Reading an interface: a nanobody on the E9imm peptide

The target in these notes is the E9imm peptide from Actinomycetes, and the binder is a nanobody of 125 residues. Every structure and every change in binding described here was computed, not measured, and any of it could be mistaken. Residues are numbered sequentially along each chain shown, so the nanobody positions do not follow an antibody scheme.

Target sequence: MGAVEMTRAEAVALVQRIMEADYASDDEVDGWLDRLDRALACPSGYVSDLIFWPPERELSADEVVGQALAYRPIAL

Starting nanobody: QVQLVESGGGSVQAGGSLRLSCAASGKTSNIVAMGWFRQAPGKEREGVAALNVYGGGTYYADSVKGRFTVSLDNAKNTVYLQMNSLKPEDTALYYCAAEAYDDDEPVGIRKWDYWGQGTQVTVSA

Predicted complex (target, then binder):
Amino acid sequence: MGAVEMTRAEAVALVQRIMEADYASDDEVDGWLDRLDRALACPSGYVSDLIFWPPERELSADEVVGQALAYRPIAL
Amino acid sequence: QVQLVESGGGSVQAGGSLRLSCAASGKTSNIVAMGWFRQAPGKEREGVAALNVYGGGTYYADSVKGRFTVSLDNAKNTVYLQMNSLKPEDTALYYCAAEAYDDDEPVGIRKWDYWGQGTQVTVSA
């Protein structure tokens, strides 16, 4: 697989669609979640956990993407 | 789309303390990391301290560990650098920087796109 490229707006929109259950099947949404995990450089299942099992409170789609991006360590 | 303004620089004797502030404005919801860099005369700019905005942790250069603390006040969109036990070697122009993603930017590339103008810290022996 080449680089998984997704803009911030595309990631937010896809998360929003998942939150609104705007998908045709479990297979479709599983594919979308996989794309999000890879594009945001997260472990498998991380974005799903933020959407469906948030640790403190329900997150907006924007917050889900921002929190997923913060998973990565910072190299100084 | 993001503006950064540093403050809190100045002169202090070795062993002293200073606290730098960096206020972010504009589209601050797009910021995922904020940090501090410094550049002394004749040297390359180096990373000092940084944090992930959404709870991902804090990071420090080895030369400042145990002496400097980076923190964030989300309500004020402000990152701080508490500098204790200052040494003459800490003398530098300190820059605030942010990693942020505009709507059209790919999310897979880490970058420090936004920078302040810098605030001078001078530590005398």
């Amino acid at each position: 697989m080449g680089a998984v490229e997704m803009t911030r707006a595309e990631a937010v929109a896809l998360v929003q669609r998942i939150m609104e259950a705007d998908y045709a099947s479990d297979d479709e949404v599983d594919g979308w979640l996989d794309r999000l995990d890879r594009a945001l450089a997260c472990p498998s299942g991380y974005v799903s956990d933020l959407i469906f099992w948030p640790p403190e409170r329900e997150l907006s789609a924007d917050e889900v993407v921002g929190q997923a991006l913060a998973y990565r360590p910072i190299a100084l | 789309q993001v503006q950064l303004v540093e403050s809190g620089g100045g002169s202090v004797q070795a062993g002293g303390s200073l606290r730098l502030s960096c206020a972010a404005s504009g589209k601050t919801s797009n910021i995922v990391a904020m940090g501090w860099f410094r550049q002394a005369p004749g040297k390359e700019r180096e990373g000092v301290a940084a944090l992930n905005v959404y709870g991902g942790g804090t990071y420090y250069a080895d030369s400042v560990k145990g002496r400097f603390t980076v923190s964030l006040d989300n309500a004020k969109n402000t990152v701080y650098l508490q500098m204790n036990s200052l040494k003459p070697e800490d003398t530098a122009l300190y820059y605030c920087a942010a990693e942020a993603y505009d709507d059209d930017e790919p999310v897979g590339i880490r970058k420090w796109d936004y920078w302040g103008q810098g605030t001078q810290v001078t530590v005398s022996a």

The starting design was modelled with all three of its variable loops on the target, the third doing most of the work. In that third loop, V107 sat against the target's R8, A39, L40 and L69, and its backbone paired with that of M6. Close by, Y101 lay on R8 and L69 and hydrogen-bonded to R72. The backbones of D103 and E105 paired with A9 and R8, while E99 formed a salt bridge with R72. The side chain of R110 hydrogen-bonded to the backbone of R72 and P73, despite the like charge of R72. From the second loop, A50, N52 and Y59 met I74, and Y54 covered G66 and Q67. From the first loop, V32 reached L69. This design was the first reference, and each variant below was compared with the reference of its moment.

The first variant carried V to G at position 107 and R to T at position 110. V107 filled the space between R8, A39, L40 and L69, and R110 held the backbone of R72 and P73. The variant was predicted to impair binding severely, and the reference stayed. The model did not settle on a reliable placement, so no new contacts can be described. A likely reason is that glycine has no side chain with which to fill V107's place.

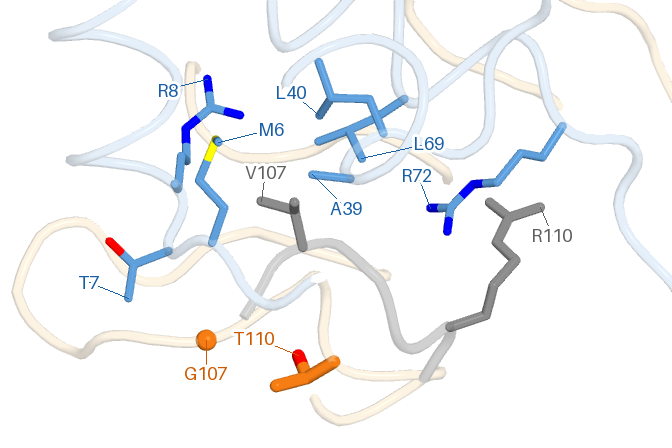
V to G at position 107 and R to T at position 110, laid onto the reference's pose, near target residues M6, R8, L40, L69 and R72; old side chains are gray, new ones orange and target residues blue. Throughout, dashed lines are the polar contacts of just the one model drawn; the discussion ignores those that don't recur across predictions.

The next variant combined D to H at position 103 with E to Y at position 105. Both old residues paired through their backbones, D103 with A9 and E105 with R8, and D103 also touched T7. Predicted binding was weaker, so the reference was kept. Again the binding pose was uncertain. Both new side chains were bulkier, and two negative charges near R8 were gone; either change may have contributed.

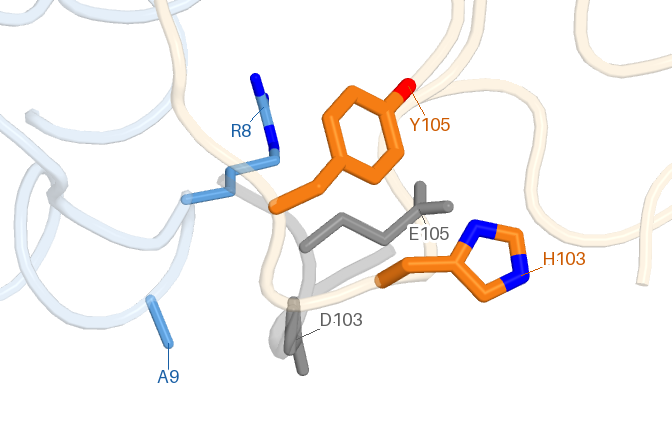
D to H at position 103 and E to Y at position 105, laid onto the reference's pose, near target residues R8 and A9.

Next came A to F at position 50 with G to S at position 56. A50 rested on I74, and G56 only grazed A70. The modelled interface deteriorated, and the reference did not change. No dependable contacts could be read from the model. Phenylalanine is far larger than alanine, so crowding near I74 is a reasonable guess.

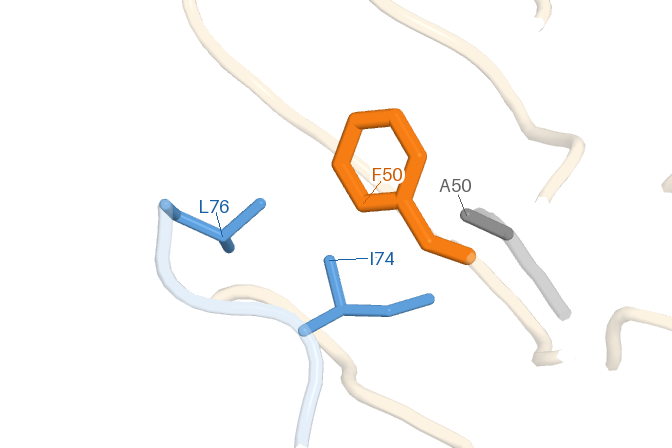
A to F at position 50, near target residues I74 and L76.

Another variant had Y to R at position 101 and R to L at position 110. Y101 covered R8 and L69 and bonded to R72, where R110 was also anchored. This was expected to be a much weaker binder, and the reference stood. The pose could not be trusted. The loss of the aromatic ring over R8 and L69 probably mattered, though the edits were not separated.

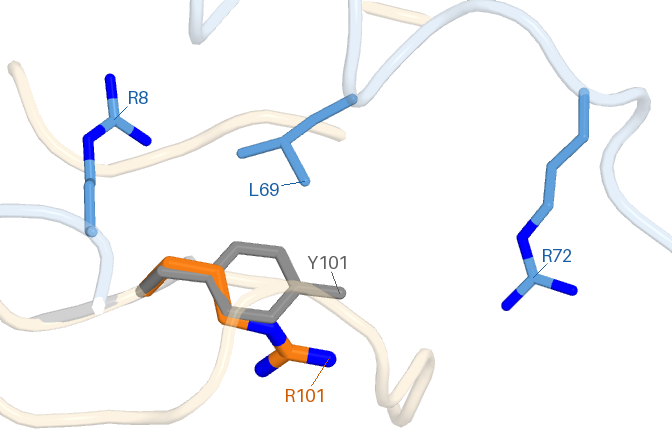
Y to R at position 101, near target residues R8, L69 and R72.

The following variant paired Y to H at position 54 with D to Y at position 102. Y54 lay on G66 and Q67, and D102 was only marginally in contact with R8. Predicted binding was essentially unchanged, so the edits were not carried forward. H54 kept both contacts and added A70, while Y102 still only brushed R8. Histidine is also a flat aromatic ring, which may be why it could stand in for tyrosine.

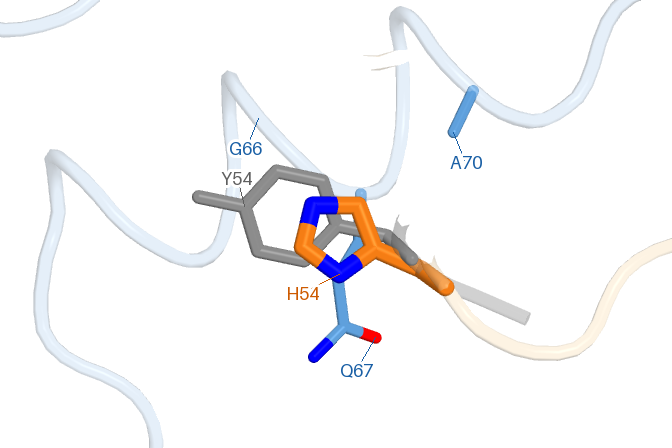
Y to H at position 54, near target residues G66, Q67 and A70.

Then N to P at position 52 was tried with E to D at position 105. The side chain of N52 bonded to the backbone of A70 and R72 and touched I74; E105 paired with R8 through its backbone. This variant was predicted to improve binding and became the new reference. P52 kept only A70, and D105 kept its pairing. Elsewhere, the backbone of Y101 gained a hydrogen bond to R8 and V107 reached M6, but R110 lost its bond to R72. These mixed contacts do not show which edit helped.

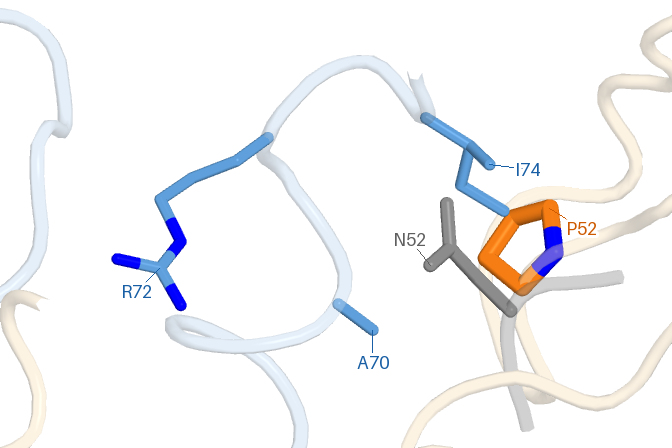
N to P at position 52, near target residues A70, R72 and I74.

Three edits came next: N to R at position 30, D to S at position 102 and R to L at position 110. N30 and D102 had slight contact with R8, and R110 now sat near the like charge of R72. The variant was predicted to be a weaker binder, and the reference remained. R30 also neared D62, and L110 lay against R72. However, Y101 lost its hydrogen bonds to R8 and R72, and V32 lost L69. Those losses are the likeliest cause.

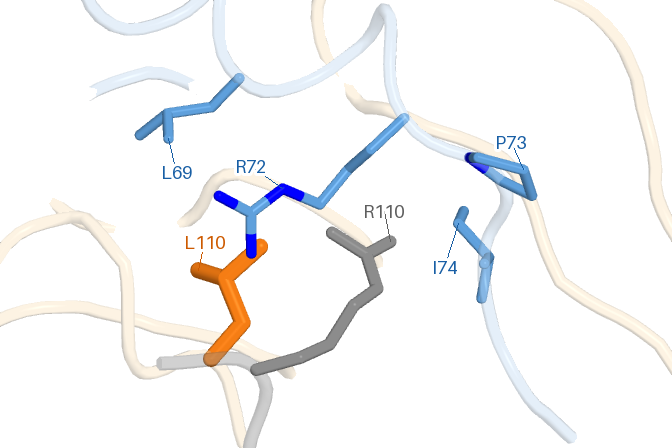
R to L at position 110, near target residues L69, R72, P73 and I74.

The next variant joined Y to R at position 59, D to K at position 105 and V to A at position 107. Y59 packed against P73 and I74, D105 paired with R8, and V107 filled its greasy site. Predicted binding was far weaker, leaving the reference in place. The new contacts could not be resolved. Alanine fills less space than valine, and lysine brings a like charge towards R8, so both may have hurt.

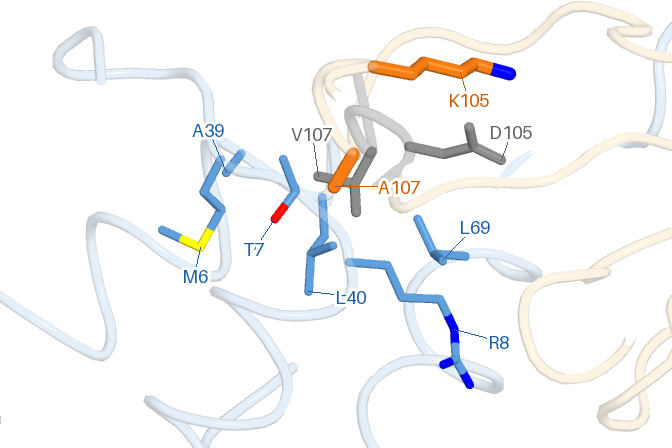
V to A at position 107 and D to K at position 105, near target residues M6, R8, A39, L40 and L69.

A further variant held Y to E at position 101, D to K at position 103 and V to L at position 107. The old residues covered R8 and L69, paired with A9, and filled the site beside L40, respectively. The modelled interface deteriorated sharply, and the reference was retained. With no settled pose, the edits cannot be ranked. Losing the Y101 ring is one plausible cause.

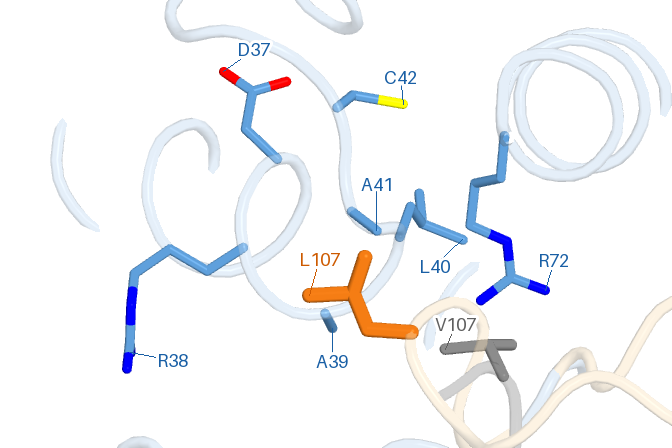
V to L at position 107, laid onto the reference's pose, near target residues A39, L40 and R72.

V to Y at position 107 was then combined with R to G at position 110. V107 touched M6, R8, A39, L40 and L69, and R110 stood close to R72. Binding was predicted to be badly impaired, and the reference held. The placement was unreliable. Tyrosine is much larger than valine and may not have fitted there.

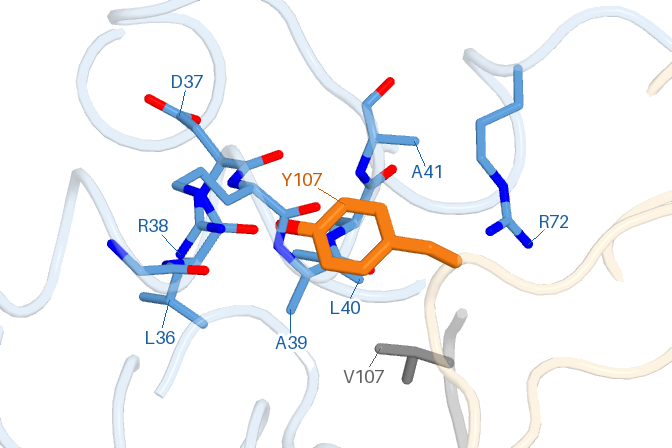
V to Y at position 107, laid onto the reference's pose, near target residues A39, L40 and R72.

The next variant carried Y to E at position 59, P to D at position 106 and K to E at position 111. Y59 lay on P73 and I74, P106 on E5, and K111 had no lasting contact with the target. This was expected to be a stronger binder, and it became the reference. E59 met I74 and L76, D106 lay loosely near E5, M6 and T7, and E111 remained free of the target. The side chain of R110 regained a bond to the backbone of P73, which may have helped, while A50 lost I74.

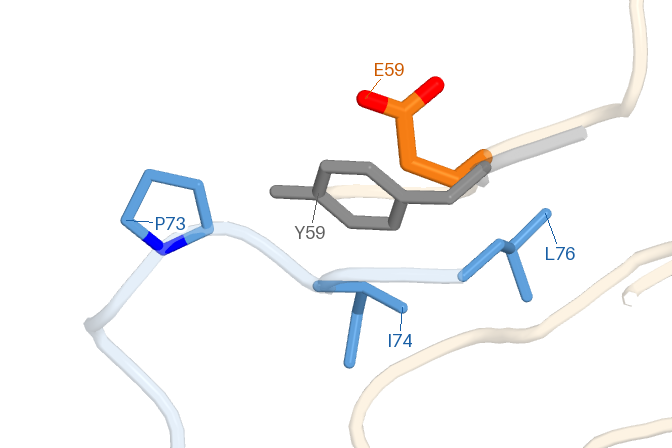
Y to E at position 59, near target residues P73, I74 and L76.

P to A at position 52 was next tried with W to H at position 112. Both old residues touched I74, and the side chain of W112 bonded to the backbone of A75. Predicted binding was much weaker, and the reference was not replaced. No firm contacts emerged. Histidine is smaller than tryptophan and may have covered I74 poorly.

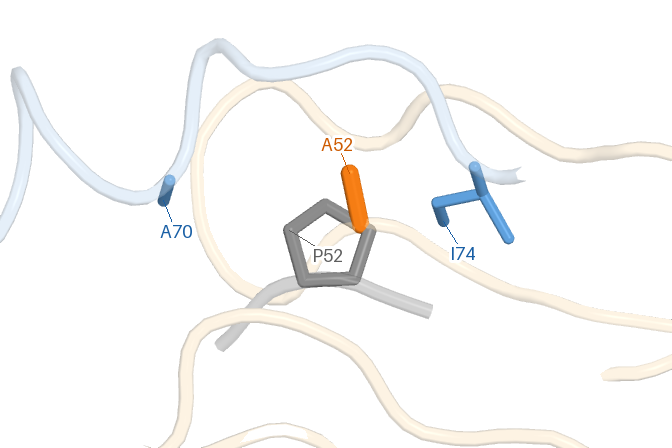
P to A at position 52, near target residues A70 and I74.

Another pair was Y to E at position 101 and D to Y at position 102. Y101 covered R8 and L69 and bonded to both R8 and R72; D102 hardly met R8. The variant was predicted to impair binding greatly, so the reference stayed. The pose was again unsettled. D to Y at position 102 had earlier left the prediction level in other company, so suspicion falls on the lost ring at position 101.

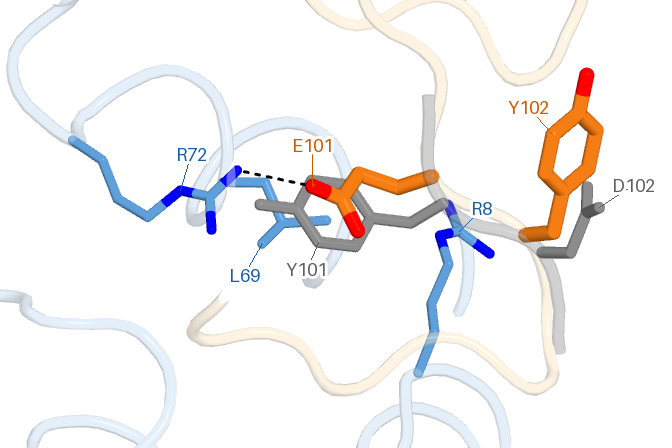
Y to E at position 101 and D to Y at position 102, near target residues R8, L69 and R72.

Next were D to E at position 103, G to L at position 108 and R to G at position 110. D103 paired with R8 and A9 and also reached T7, G108 was near A39 and R72, and R110 held the backbone of P73. The modelled interface was far poorer, and the reference was unchanged. E103 kept its pairing with R8 and A9 but lost T7, and L108 gained A3 and A39. Glycine has no side chain to replace R110's bond to P73, a loss that may have outweighed those gains.

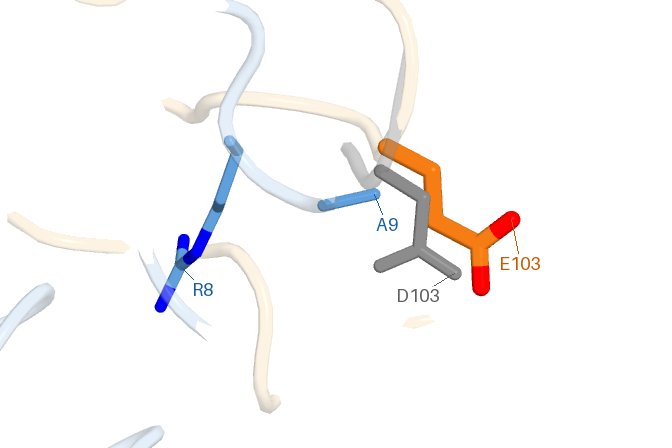
D to E at position 103, near target residues R8 and A9.

D to T at position 104 then accompanied V to K at position 107. D104 was barely within reach of T7, while V107 sat among A39, L40 and L69. This was predicted to be a far weaker binder, and the reference survived. The pose was not dependable. A charged lysine is poorly suited to such nonpolar surroundings.

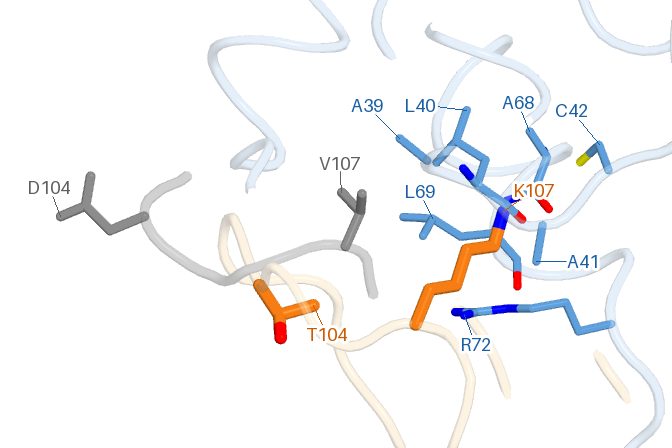
V to K at position 107 and D to T at position 104, laid onto the reference's pose, near target residues A39, L40, L69 and R72.

The next variant had E to V at position 59 and V to D at position 107. E59 touched I74 and L76, and V107 occupied the same greasy site. Predicted binding fell steeply, and the reference stayed as it was. New contacts could not be assigned. Aspartate's charge probably suited the nonpolar site badly, but the effect of V59 remains unknown.

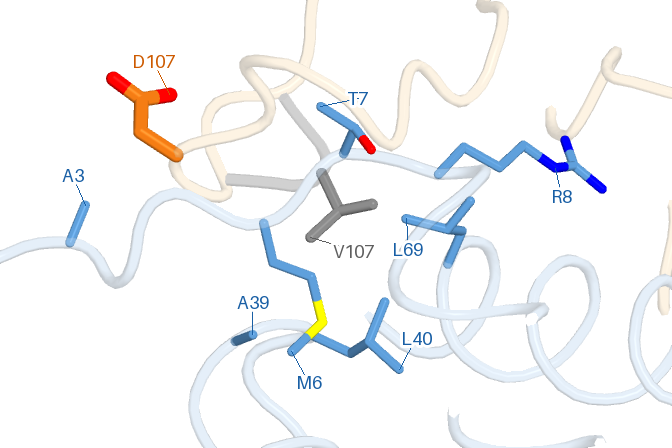
V to D at position 107, laid onto the reference's pose, near target residues M6, R8, A39, L40 and L69.

A to L at position 33, P to N at position 52 and D to N at position 113 came together next. A33 was just at the edge of I74, P52 lay on it, and D113 had no steady contact with the target. The variant was predicted to improve binding and was taken as the new reference. L33 packed against I74, the side chain of N52 bonded to the backbone of A70, and N113 stayed clear of the target. Leucine's larger nonpolar surface may have helped at I74.

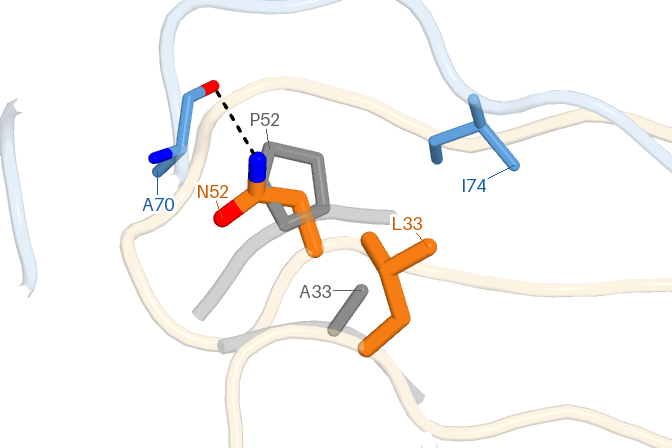
P to N at position 52 and A to L at position 33, near target residues A70 and I74.

The following variant carried A to R at position 50, D to M at position 104 and D to Q at position 106. A50 was close to I74 and L76, D104 to T7, and D106 touched V4. Binding was predicted to be much weaker, and the reference was kept. R50 bonded to the backbone of I74 and lay on R72 and L76, but L33 left I74 and N52 lost A70. M104 stayed near T7, and Q106 lost V4. A bulky positive residue beside R72 may have disturbed its neighbours.

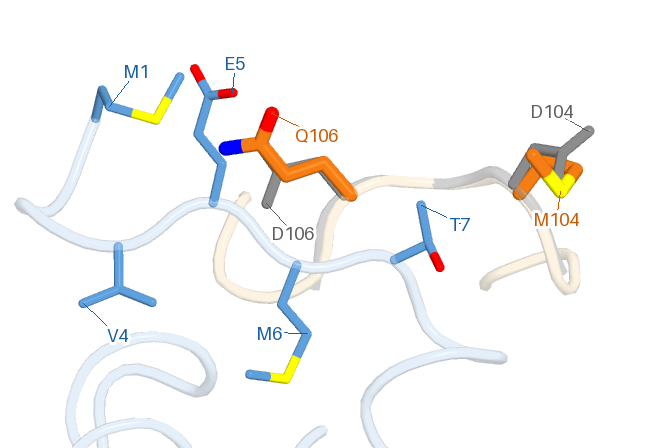
D to Q at position 106 and D to M at position 104, near target residues V4, E5, M6 and T7.

One more variant joined L to W at position 51, N to R at position 52 and D to E at position 103. L51 was near I74, N52 held the backbone of A70, and D103 paired with R8 and A9. Predicted binding was weaker, and the reference was not displaced. The whole pose shifted. R52 reached Y46, Y71, I74 and the backbone of R72, and W51 stayed near I74, but E103 lost all steady contact and V32 lost L69. All three new side chains were larger, which may have forced the shift.

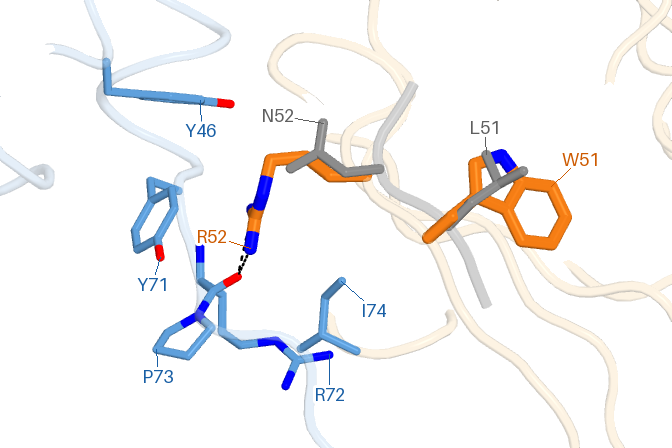
N to R at position 52 and L to W at position 51, with the old binder laid onto the new pose, near target residues Y46, Y71, R72 and I74.

The best design was therefore the variant with L33, N52 and N113, which also carried D105, E59, D106 and E111 from earlier steps. It was predicted to bind far more strongly than the starting design, with moderate confidence in its interface.

Final nanobody: QVQLVESGGGSVQAGGSLRLSCAASGKTSNIVLMGWFRQAPGKEREGVAALNVYGGGTEYADSVKGRFTVSLDNAKNTVYLQMNSLKPEDTALYYCAAEAYDDDDDVGIREWNYWGQGTQVTVSA

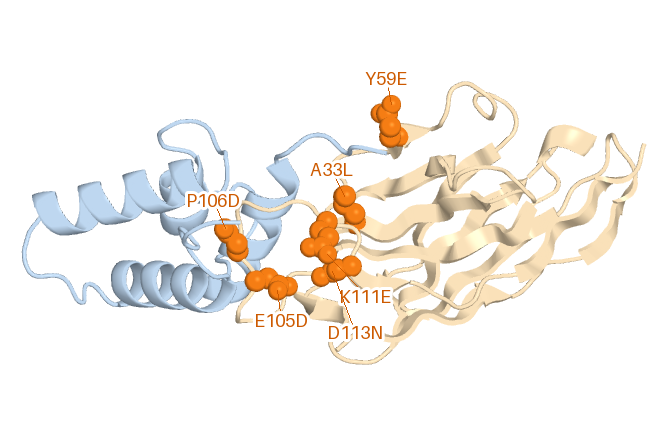
The whole final complex, with the target in pale blue, the binder in pale orange and the side chains that differ from the start as orange spheres.

For this target, the predictions favor a third loop built around V107 and Y101. Position 107 calls for a compact, nonpolar side chain against A39, L40 and L69: G, A, L, Y, K and D all appeared in much weaker variants, though always with other edits. Position 101 calls for an aromatic ring over R8 and L69, since neither R nor E served there. At position 103, D is favored for pairing with R8 and A9; H, K and even E came with weaker predictions. Position 105 accepted a short acid, while Y and K appeared in losing variants.

Around I74, the predictions favor L at position 33, a small residue at position 50 and W at position 112, the last resting on a single paired test. E at position 59 came with a gain. N at position 52 could hold the backbone of A70, and P was also tolerated. R110 seems worth keeping for its bond to P73, since every variant that replaced it was weaker, though never tested alone. What to avoid is bulk at positions 50 and 103, and charge or extra size at position 107.